Designing a minibinder against the Panacagrimonas ribonuclease P protein

The target was the protein component of Panacagrimonas ribonuclease P, the enzyme that trims the 5′ ends of precursor tRNAs. The binding site combined an exposed β-strand edge, hydrophobic patches and a rim rich in arginine and lysine. All structures and binding effects described here were computed, and none was measured.

Target sequence: MTGFPRSVRLLRPAEFKRVISEGRKRRSSSFTAFEHAGQGDGAKFGITVSRKAMPRSVDRNRFKRIARESFRAAMPLPSCDVVIMAAHGARTIDRRQLATELQEYWRRLRERWPASSSS

Starting 92-residue binder: QEPKYPYFQNDAEVDENGNLEIRVSYGVEDEEPKEGKVYTLENFPPEVRARLQAVLDETAGLSPEERAYELSDRVFIVLVQEGYLFKLLQEQ

In silico complex, binder last:
């Protein structure tokens, strides 16, 4: 398994603020995603989890891992900044279903933000 | 270990007197963040306080369980939009 490529970047505070403030909101049963056009240097990704959504640390770590793995597996992605926020439904969804929801999210994101017709 | 993936953790809840209590913390990958300080409306300037009060008012009709989740999400969004998420984390 390869790690994140160098073009993938973690969101900085200003980018995080921009994605949450100006981005488009997409809800699912297990997470809410905020997405905003990136700066052309590849896809960027952030995660937030509340203790109310997931009281146990093992579950929070599992959510983070599945979200990271789904992002990595979906590469290449258009230059888009995304924040994934765990929703209350994340407590009751099994790991396979969560992974499927995230995979579908990334597929649809690629359709909304094509890497241009030249990808 | 090359760059650990950061994440944020927050909680917002209403105490027995109806007062909002907010916690924020920051962690990287496999580390569990320490429980953060408790903030209340008095910790924020009037414009932020007003937005947080609006979240309380708008969620008051939800069941207690639904409200707990909505408070956490919506408070987090306000804090980020107002520049307070990172400001509070730096204080801790």
């Amino acid at each position: 398994m390869t790690g994140f490529p160098r073009s993938v970047r973690l969101l900085r505070p200003a980018e995080f603020k921009r994605v949450i403030s100006e981005g488009r909101k997409r809800r699912s049963s297990s997470f809410t995603a905020f997405e905003h056009a990136g700066q052309g240097d590849g896809a960027k990704f952030g995660i937030t989890v509340s203790r109310k959504a997931m009281p146990r640390s093992v579950d929070r770590n599992r959510f983070k891992r599945i979200a990271r793995e789904s992002f990595r597996a979906a590469m290449p992605l258009p230059s888009c900044d995304v924040v994934i926020m765990a929703a209350h439904g994340a407590r009751t969804i099994d790991r396979r279903q969560l992974a499927t929801e995230l995979q579908e999210y990334w597929r649809r994101l690629r359709e909304r933000w094509p890497a241009s017709s030249s990808s | 270990q090359e760059p650990k993936y950061p994440y944020f953790q927050n909680d917002a809840e209403v105490d027995e007197n109806g007062n909002l209590e907010i916690r924020v913390s920051y962690g990287v990958e496999d580390e569990e963040p320490k429980e953060g300080k408790v903030y209340t409306l008095e910790n924020f300037p009037p414009e932020v306080r007003a937005r947080l009060q609006a979240v309380l008012d708008e969620t008051a009709g939800l069941s207690p369980e639904e409200r707990a989740y909505e408070l956490s999400d919506r408070v987090f969004i306000v804090l980020v939009q107002e520049g307070y998420l990172f400001k509070l984390l730096q204080e801790q």

In the starting model, the binder's first strand paired with target Ile47, Val49 and Arg51. Its second helix lay against target Phe16, Ile20 and Met85, while acidic side chains reached target Arg51, Lys52 and Arg60. Each candidate was made from the best design so far, called the parent, and compared with it. Mutations were carried forward only when a candidate became the parent.

After Tyr5Trp, the binder was predicted to bind about as before. In the binder's N-terminal loop, tyrosine had touched target Phe4, Leu10, Phe45 and Arg68. Tryptophan kept target Phe45 and Arg68 but exchanged the others for Val8, Arg9 and Phe71, apparently an even trade.

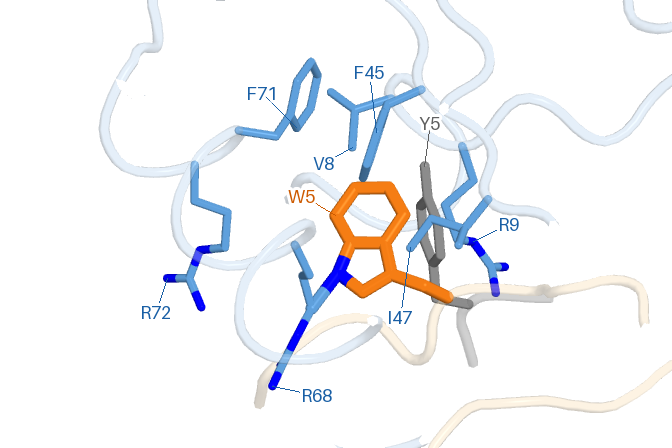
Tyr5Trp, with the old side chain gray, the new one orange, and target residues including Phe45, Arg68 and Phe71 blue. Each close-up shows one of several predicted models, with close polar atoms joined by dashes; only those that persist from model to model count as bonds in the text.

The modelled grip of the Pro6Asn variant tightened. This first-strand position still rested on target Leu10 and gained a backbone hydrogen bond with target Ile47. Proline lacks a backbone NH, so replacing it probably extended the strand pairing. This candidate became the parent.

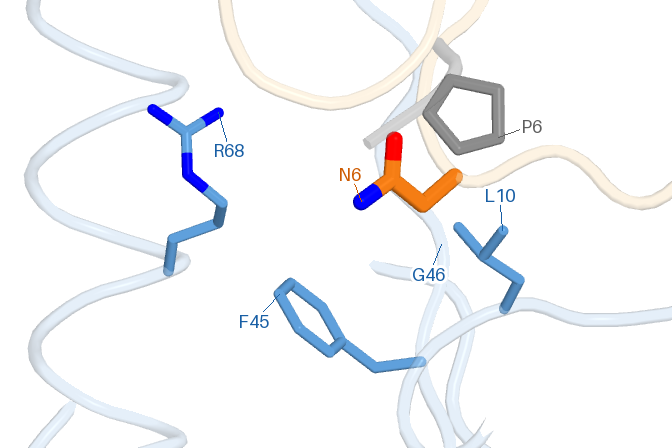
Pro6Asn beside target Leu10, Phe45, Gly46 and Arg68.

Gln81Glu left the predicted hold looser than the parent's. In the binder's second helix, glutamine had touched target Ile20 and Ser21. Glutamate kept Ser21 and added a backbone hydrogen bond to target Lys17, but lost Ile20. A charge may be unwelcome at the edge of this hydrophobic patch.

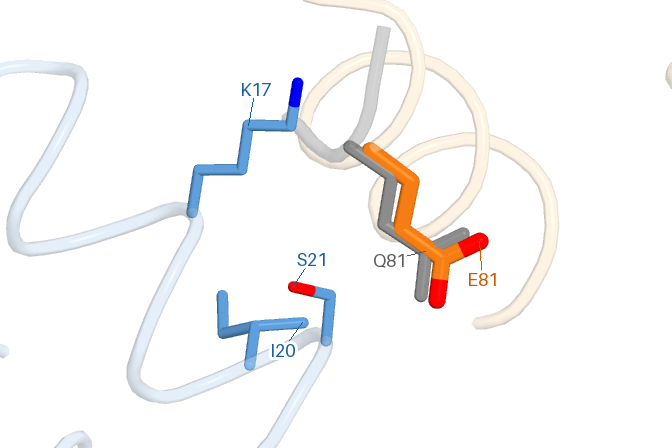
Gln81Glu beside target Lys17, Ile20 and Ser21.

When Glu35Tyr was made, predicted binding fell sharply. The binder's loop glutamate had formed a salt bridge with target Arg51, which neutral tyrosine cannot replace. The variant could not be placed reliably on the target, so its new contacts were unknown.

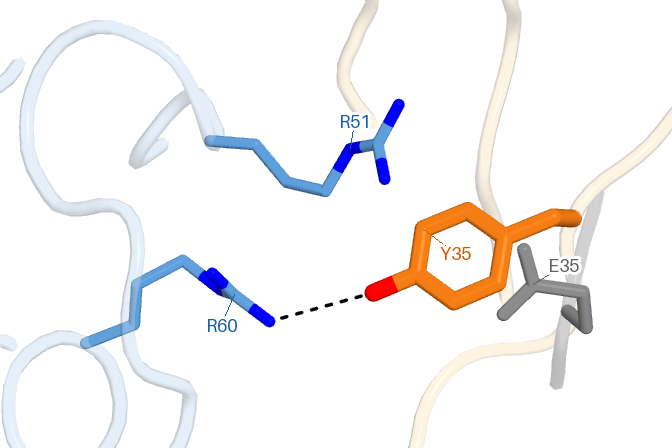
Glu35Tyr with target Arg51 and Arg60.

The sequence containing Phe76Ala was predicted to bind far more loosely. The ring had projected from the binder's second helix onto target Thr48 and Met85. Trimming it to a methyl group probably removed important packing, although no dependable model of the complex emerged to show this.

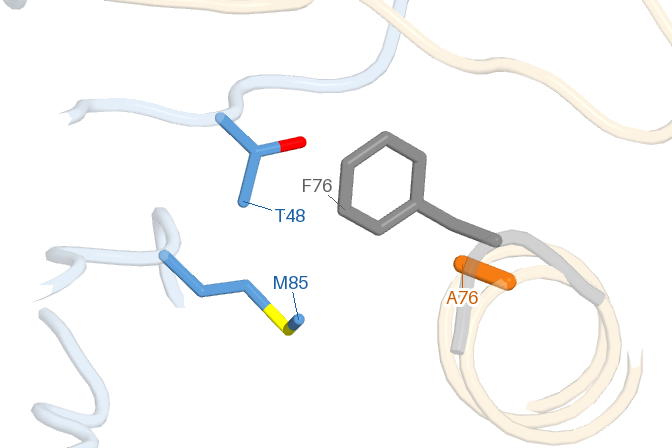
Phe76Ala with target Thr48 and Met85.

After Tyr5Phe, the binder was expected to bind more tightly. In the parent, Tyr5 made only a backbone hydrogen bond with target Leu11. Phenylalanine instead settled among target Phe45, Ile47, Lys64 and Arg68, while binder Asn6 took up contact with Leu11. Losing the hydroxyl plausibly suited a pocket lined by hydrophobic groups and the carbon stems of basic side chains. This became the parent, retaining Pro6Asn.

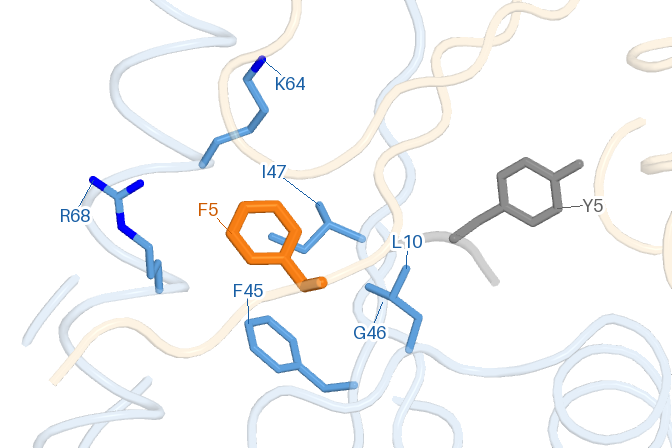
Tyr5Phe, with the old binder laid onto the new pose, near target Phe45, Ile47, Lys64 and Arg68.

The computed grip of the Phe5Leu + Asp11Ala variant loosened greatly. Binder Leu5 stayed in the pocket but no longer reached target Lys64, and Ala11 in the first strand only grazed target Arg51, against which aspartate had rested. Poorer pocket filling, the loss of an acid near arginine, or both could have been responsible.

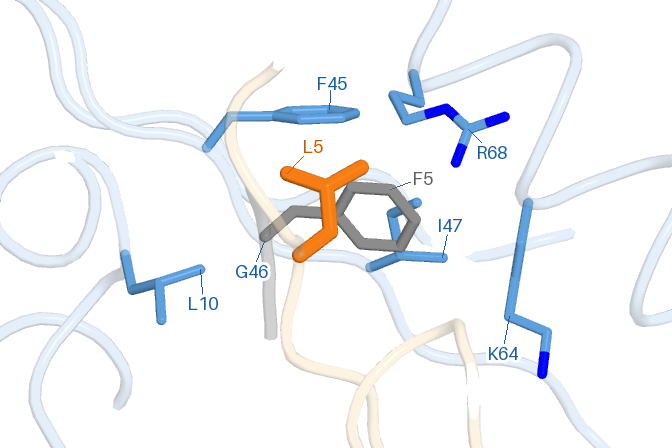
Phe5Leu among target Phe45, Ile47, Lys64 and Arg68.

Gln81Glu, repeated on the newer parent, again left the predicted hold looser. Both side chains touched target Ser21, so the local contacts did not explain the drop, though binder Asn6 lost its packing against target Leu11. The repeat suggested a preference for the neutral amide.

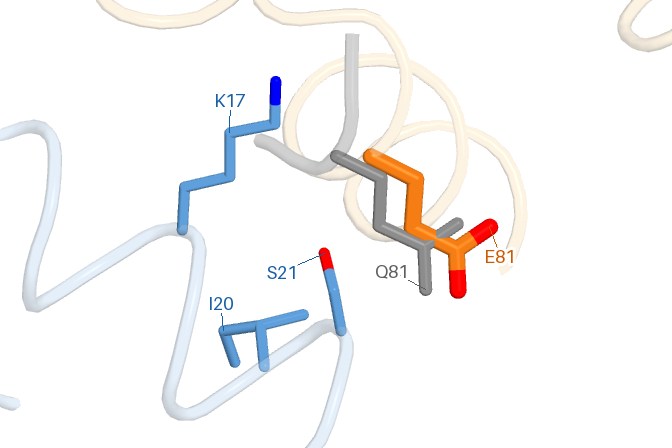
Gln81Glu near target Lys17, Ile20 and Ser21.

When Glu29Asp + Glu35Asp was made, computed binding dropped steeply. Both binder loop acids became shorter by a methylene group. Asp35 still paired with target Arg51, whereas Asp29 kept its backbone hydrogen bond to target Lys64 but lost the salt bridge to target Arg68. Reach therefore seemed to matter as well as charge, although neither mutation was tested alone.

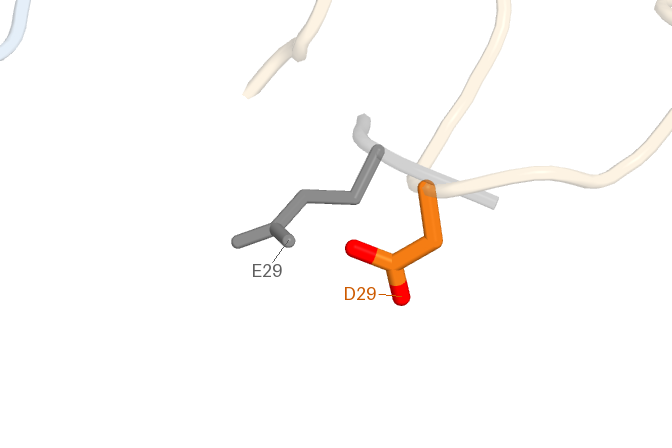
Glu29Asp, with the old binder laid onto the new pose and no target residue close enough to draw.

The sequence containing Tyr7Phe + Glu66Lys bound about as tightly as the parent in the prediction. Either ring at binder strand position 7 lay against target Ile47, Val49 and Lys64, suggesting that the hydroxyl was dispensable. Position 66 in the binder's second helix made no lasting target contact with either charge.

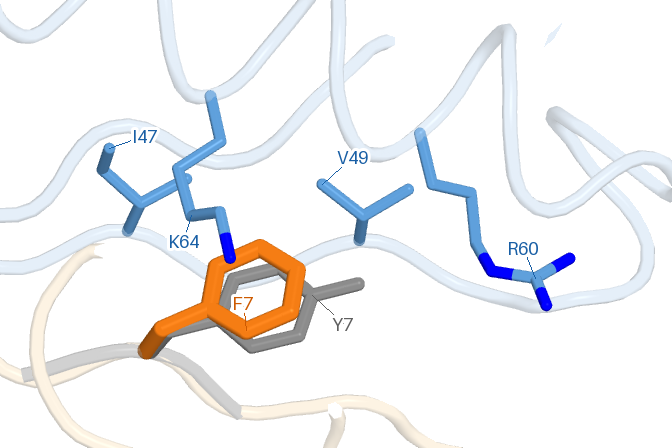
Tyr7Phe beside target Ile47, Val49, Arg60 and Lys64.

After Asp30Glu + Glu31Asp, predicted binding was essentially unchanged. Binder loop position 30 kept its salt bridge with target Arg68, and position 31 still only brushed target Lys64. This stretch appeared to tolerate the swap in acid length.

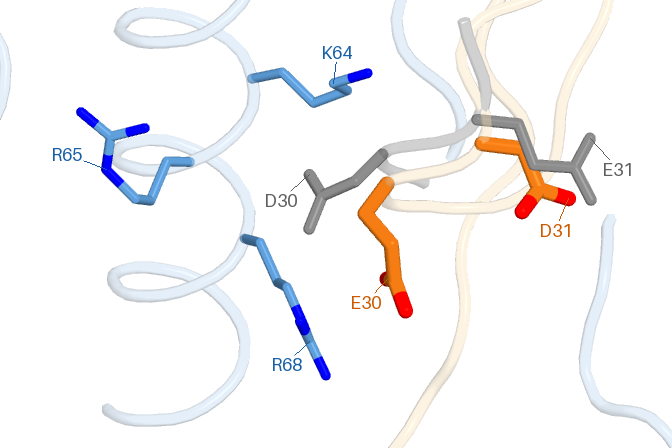
Asp30Glu + Glu31Asp near target Lys64, Arg65 and Arg68.

The modelled grip of the Glu35Val variant loosened. The salt bridge to target Arg51 disappeared and the binder shifted, drawing its Phe5 away from target Phe45 and Ile47. Together with the tyrosine result, this suggested that Glu35 helped hold the parent in position.

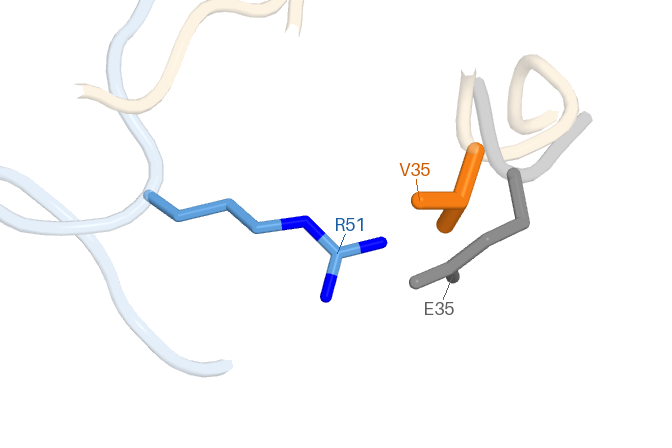
Glu35Val with target Arg51.

Glu29Lys left the computed hold looser than the parent's. The backbone hydrogen bond to target Lys64 survived, but the salt bridge to target Arg68 was lost, as it had been with aspartate. Binder Glu2 paired with Arg68 instead, apparently without making up the loss.

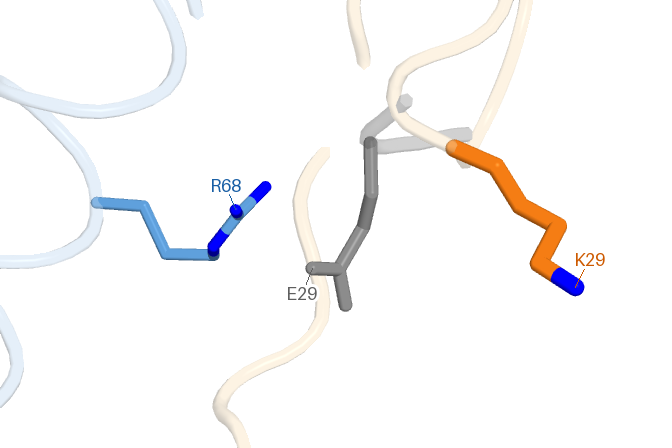
Glu29Lys with target Arg68.

When Phe8Met was made, predicted binding fell a long way. Methionine preserved the strand pairing with target Ile47 and Val49 and still touched target Phe16, but lost the ring's packing against target Thr48. Binder Phe5 also slipped off target Phe45 and Ile47, so the rigid ring at position 8 may have braced the neighboring loop.

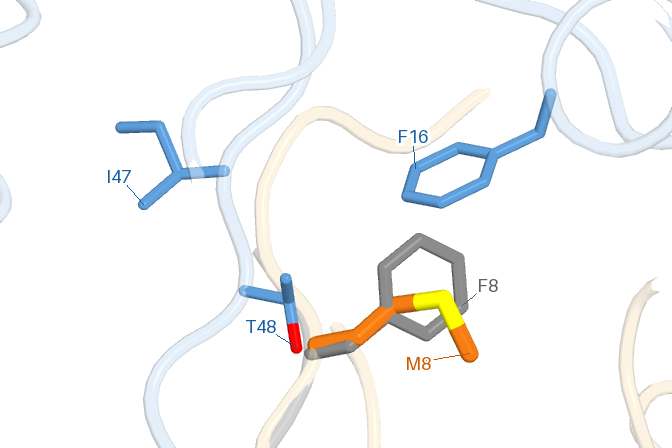
Phe8Met beside target Phe16, Ile47 and Thr48.

The sequence containing Phe5Gln was predicted to bind more loosely. Where phenylalanine had nestled into the pocket, glutamine only skimmed target Phe4, Phe45, Ile47 and Arg68, and binder Asn6 lost its hold on target Leu11. A flexible polar amide seemed a poor substitute for the ring.

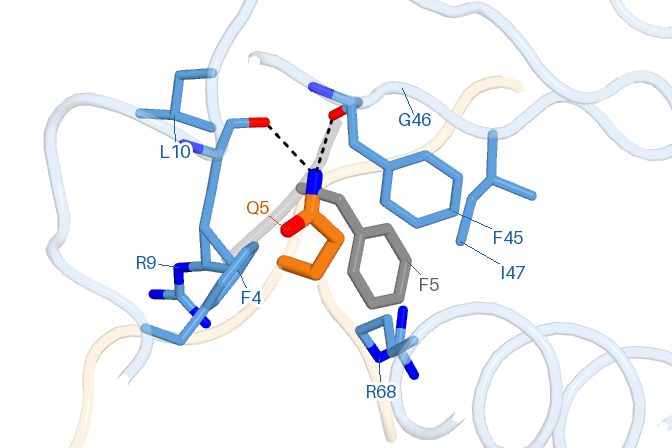
Phe5Gln among target Phe4, Phe45, Ile47 and Arg68.

After Phe8Tyr, the binder was expected to bind more loosely. Strand pairing and contact with target Phe16 remained. Packing against target Thr48 gave way to a backbone hydrogen bond, and binder Asn10 lost its own hydrogen bond to that threonine. As with methionine, the fit beside Thr48 seemed to favor phenylalanine.

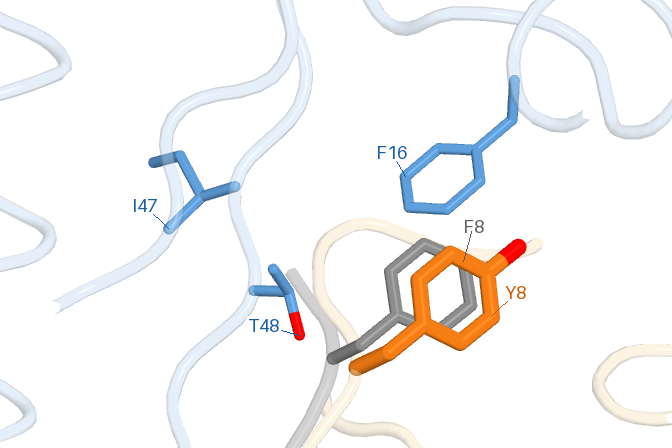
Phe8Tyr beside target Phe16, Ile47 and Thr48.

The predicted grip of the Lys4Phe + Asn10Arg variant tightened greatly. Binder loop residue Lys4 had touched only target Val8, whereas phenylalanine lay against target Arg9, Arg68, Phe71 and Arg72, a setting suited to aromatic and cation–π contacts. In the binder's strand, Arg10 kept the hydrogen bonds to target Thr48 and Val49 and added packing against Val49, but lost the backbone pairing with target Arg51. Nearby, binder Gln9 switched from target Arg60 to Arg51, and binder Asp11 gained a hydrogen bond to target Ser50. Neither mutation could be credited separately, and both were kept.

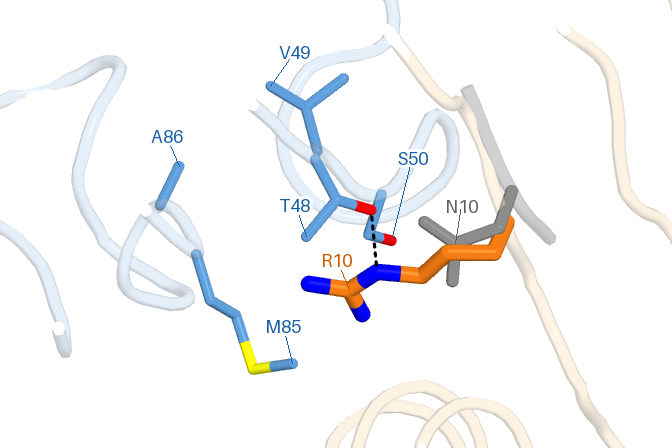
Asn10Arg near target Thr48, Val49, Ser50, Met85 and Ala86.

The best design overall carried Lys4Phe + Tyr5Phe + Pro6Asn + Asn10Arg. It was predicted to bind far better than the starting binder, with a confidently modelled interface.

Final sequence: QEPFFNYFQRDAEVDENGNLEIRVSYGVEDEEPKEGKVYTLENFPPEVRARLQAVLDETAGLSPEERAYELSDRVFIVLVQEGYLFKLLQEQ

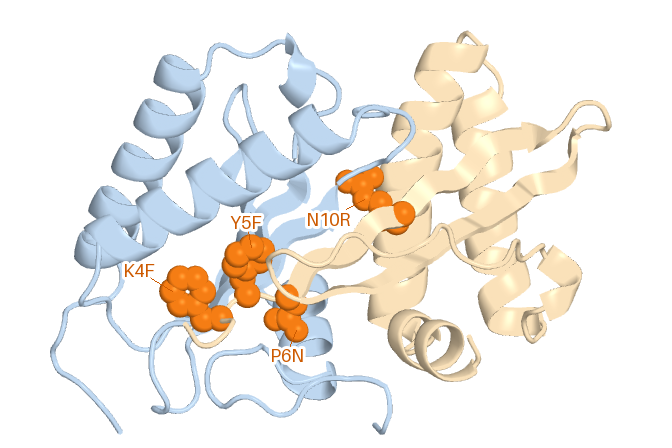
The whole final complex, with the target pale blue, the binder pale orange and the side chains that differ from the start as orange spheres.

Overall, the predictions favored a binder strand paired with target Ile47 and Val49, with asparagine rather than proline at binder position 6. They favored phenylalanine at binder position 5 in the pocket by target Phe45, and at positions 8 and 76 near target Phe16 and Thr48. Tyrosine or phenylalanine served at binder position 7, and binder Phe4 and Arg10 were favored as a pair. Facing the target's basic rim, glutamate fared best at binder positions 29 and 35, although the Glu35 salt bridge was absent from the final model. The binder changes to avoid, by these predictions, were replacing the rings at 5, 8 or 76 with nonaromatic side chains, adding a hydroxyl at 8, putting an acid at 81, removing the negative charge at 29 or 35, and shortening both of those glutamates.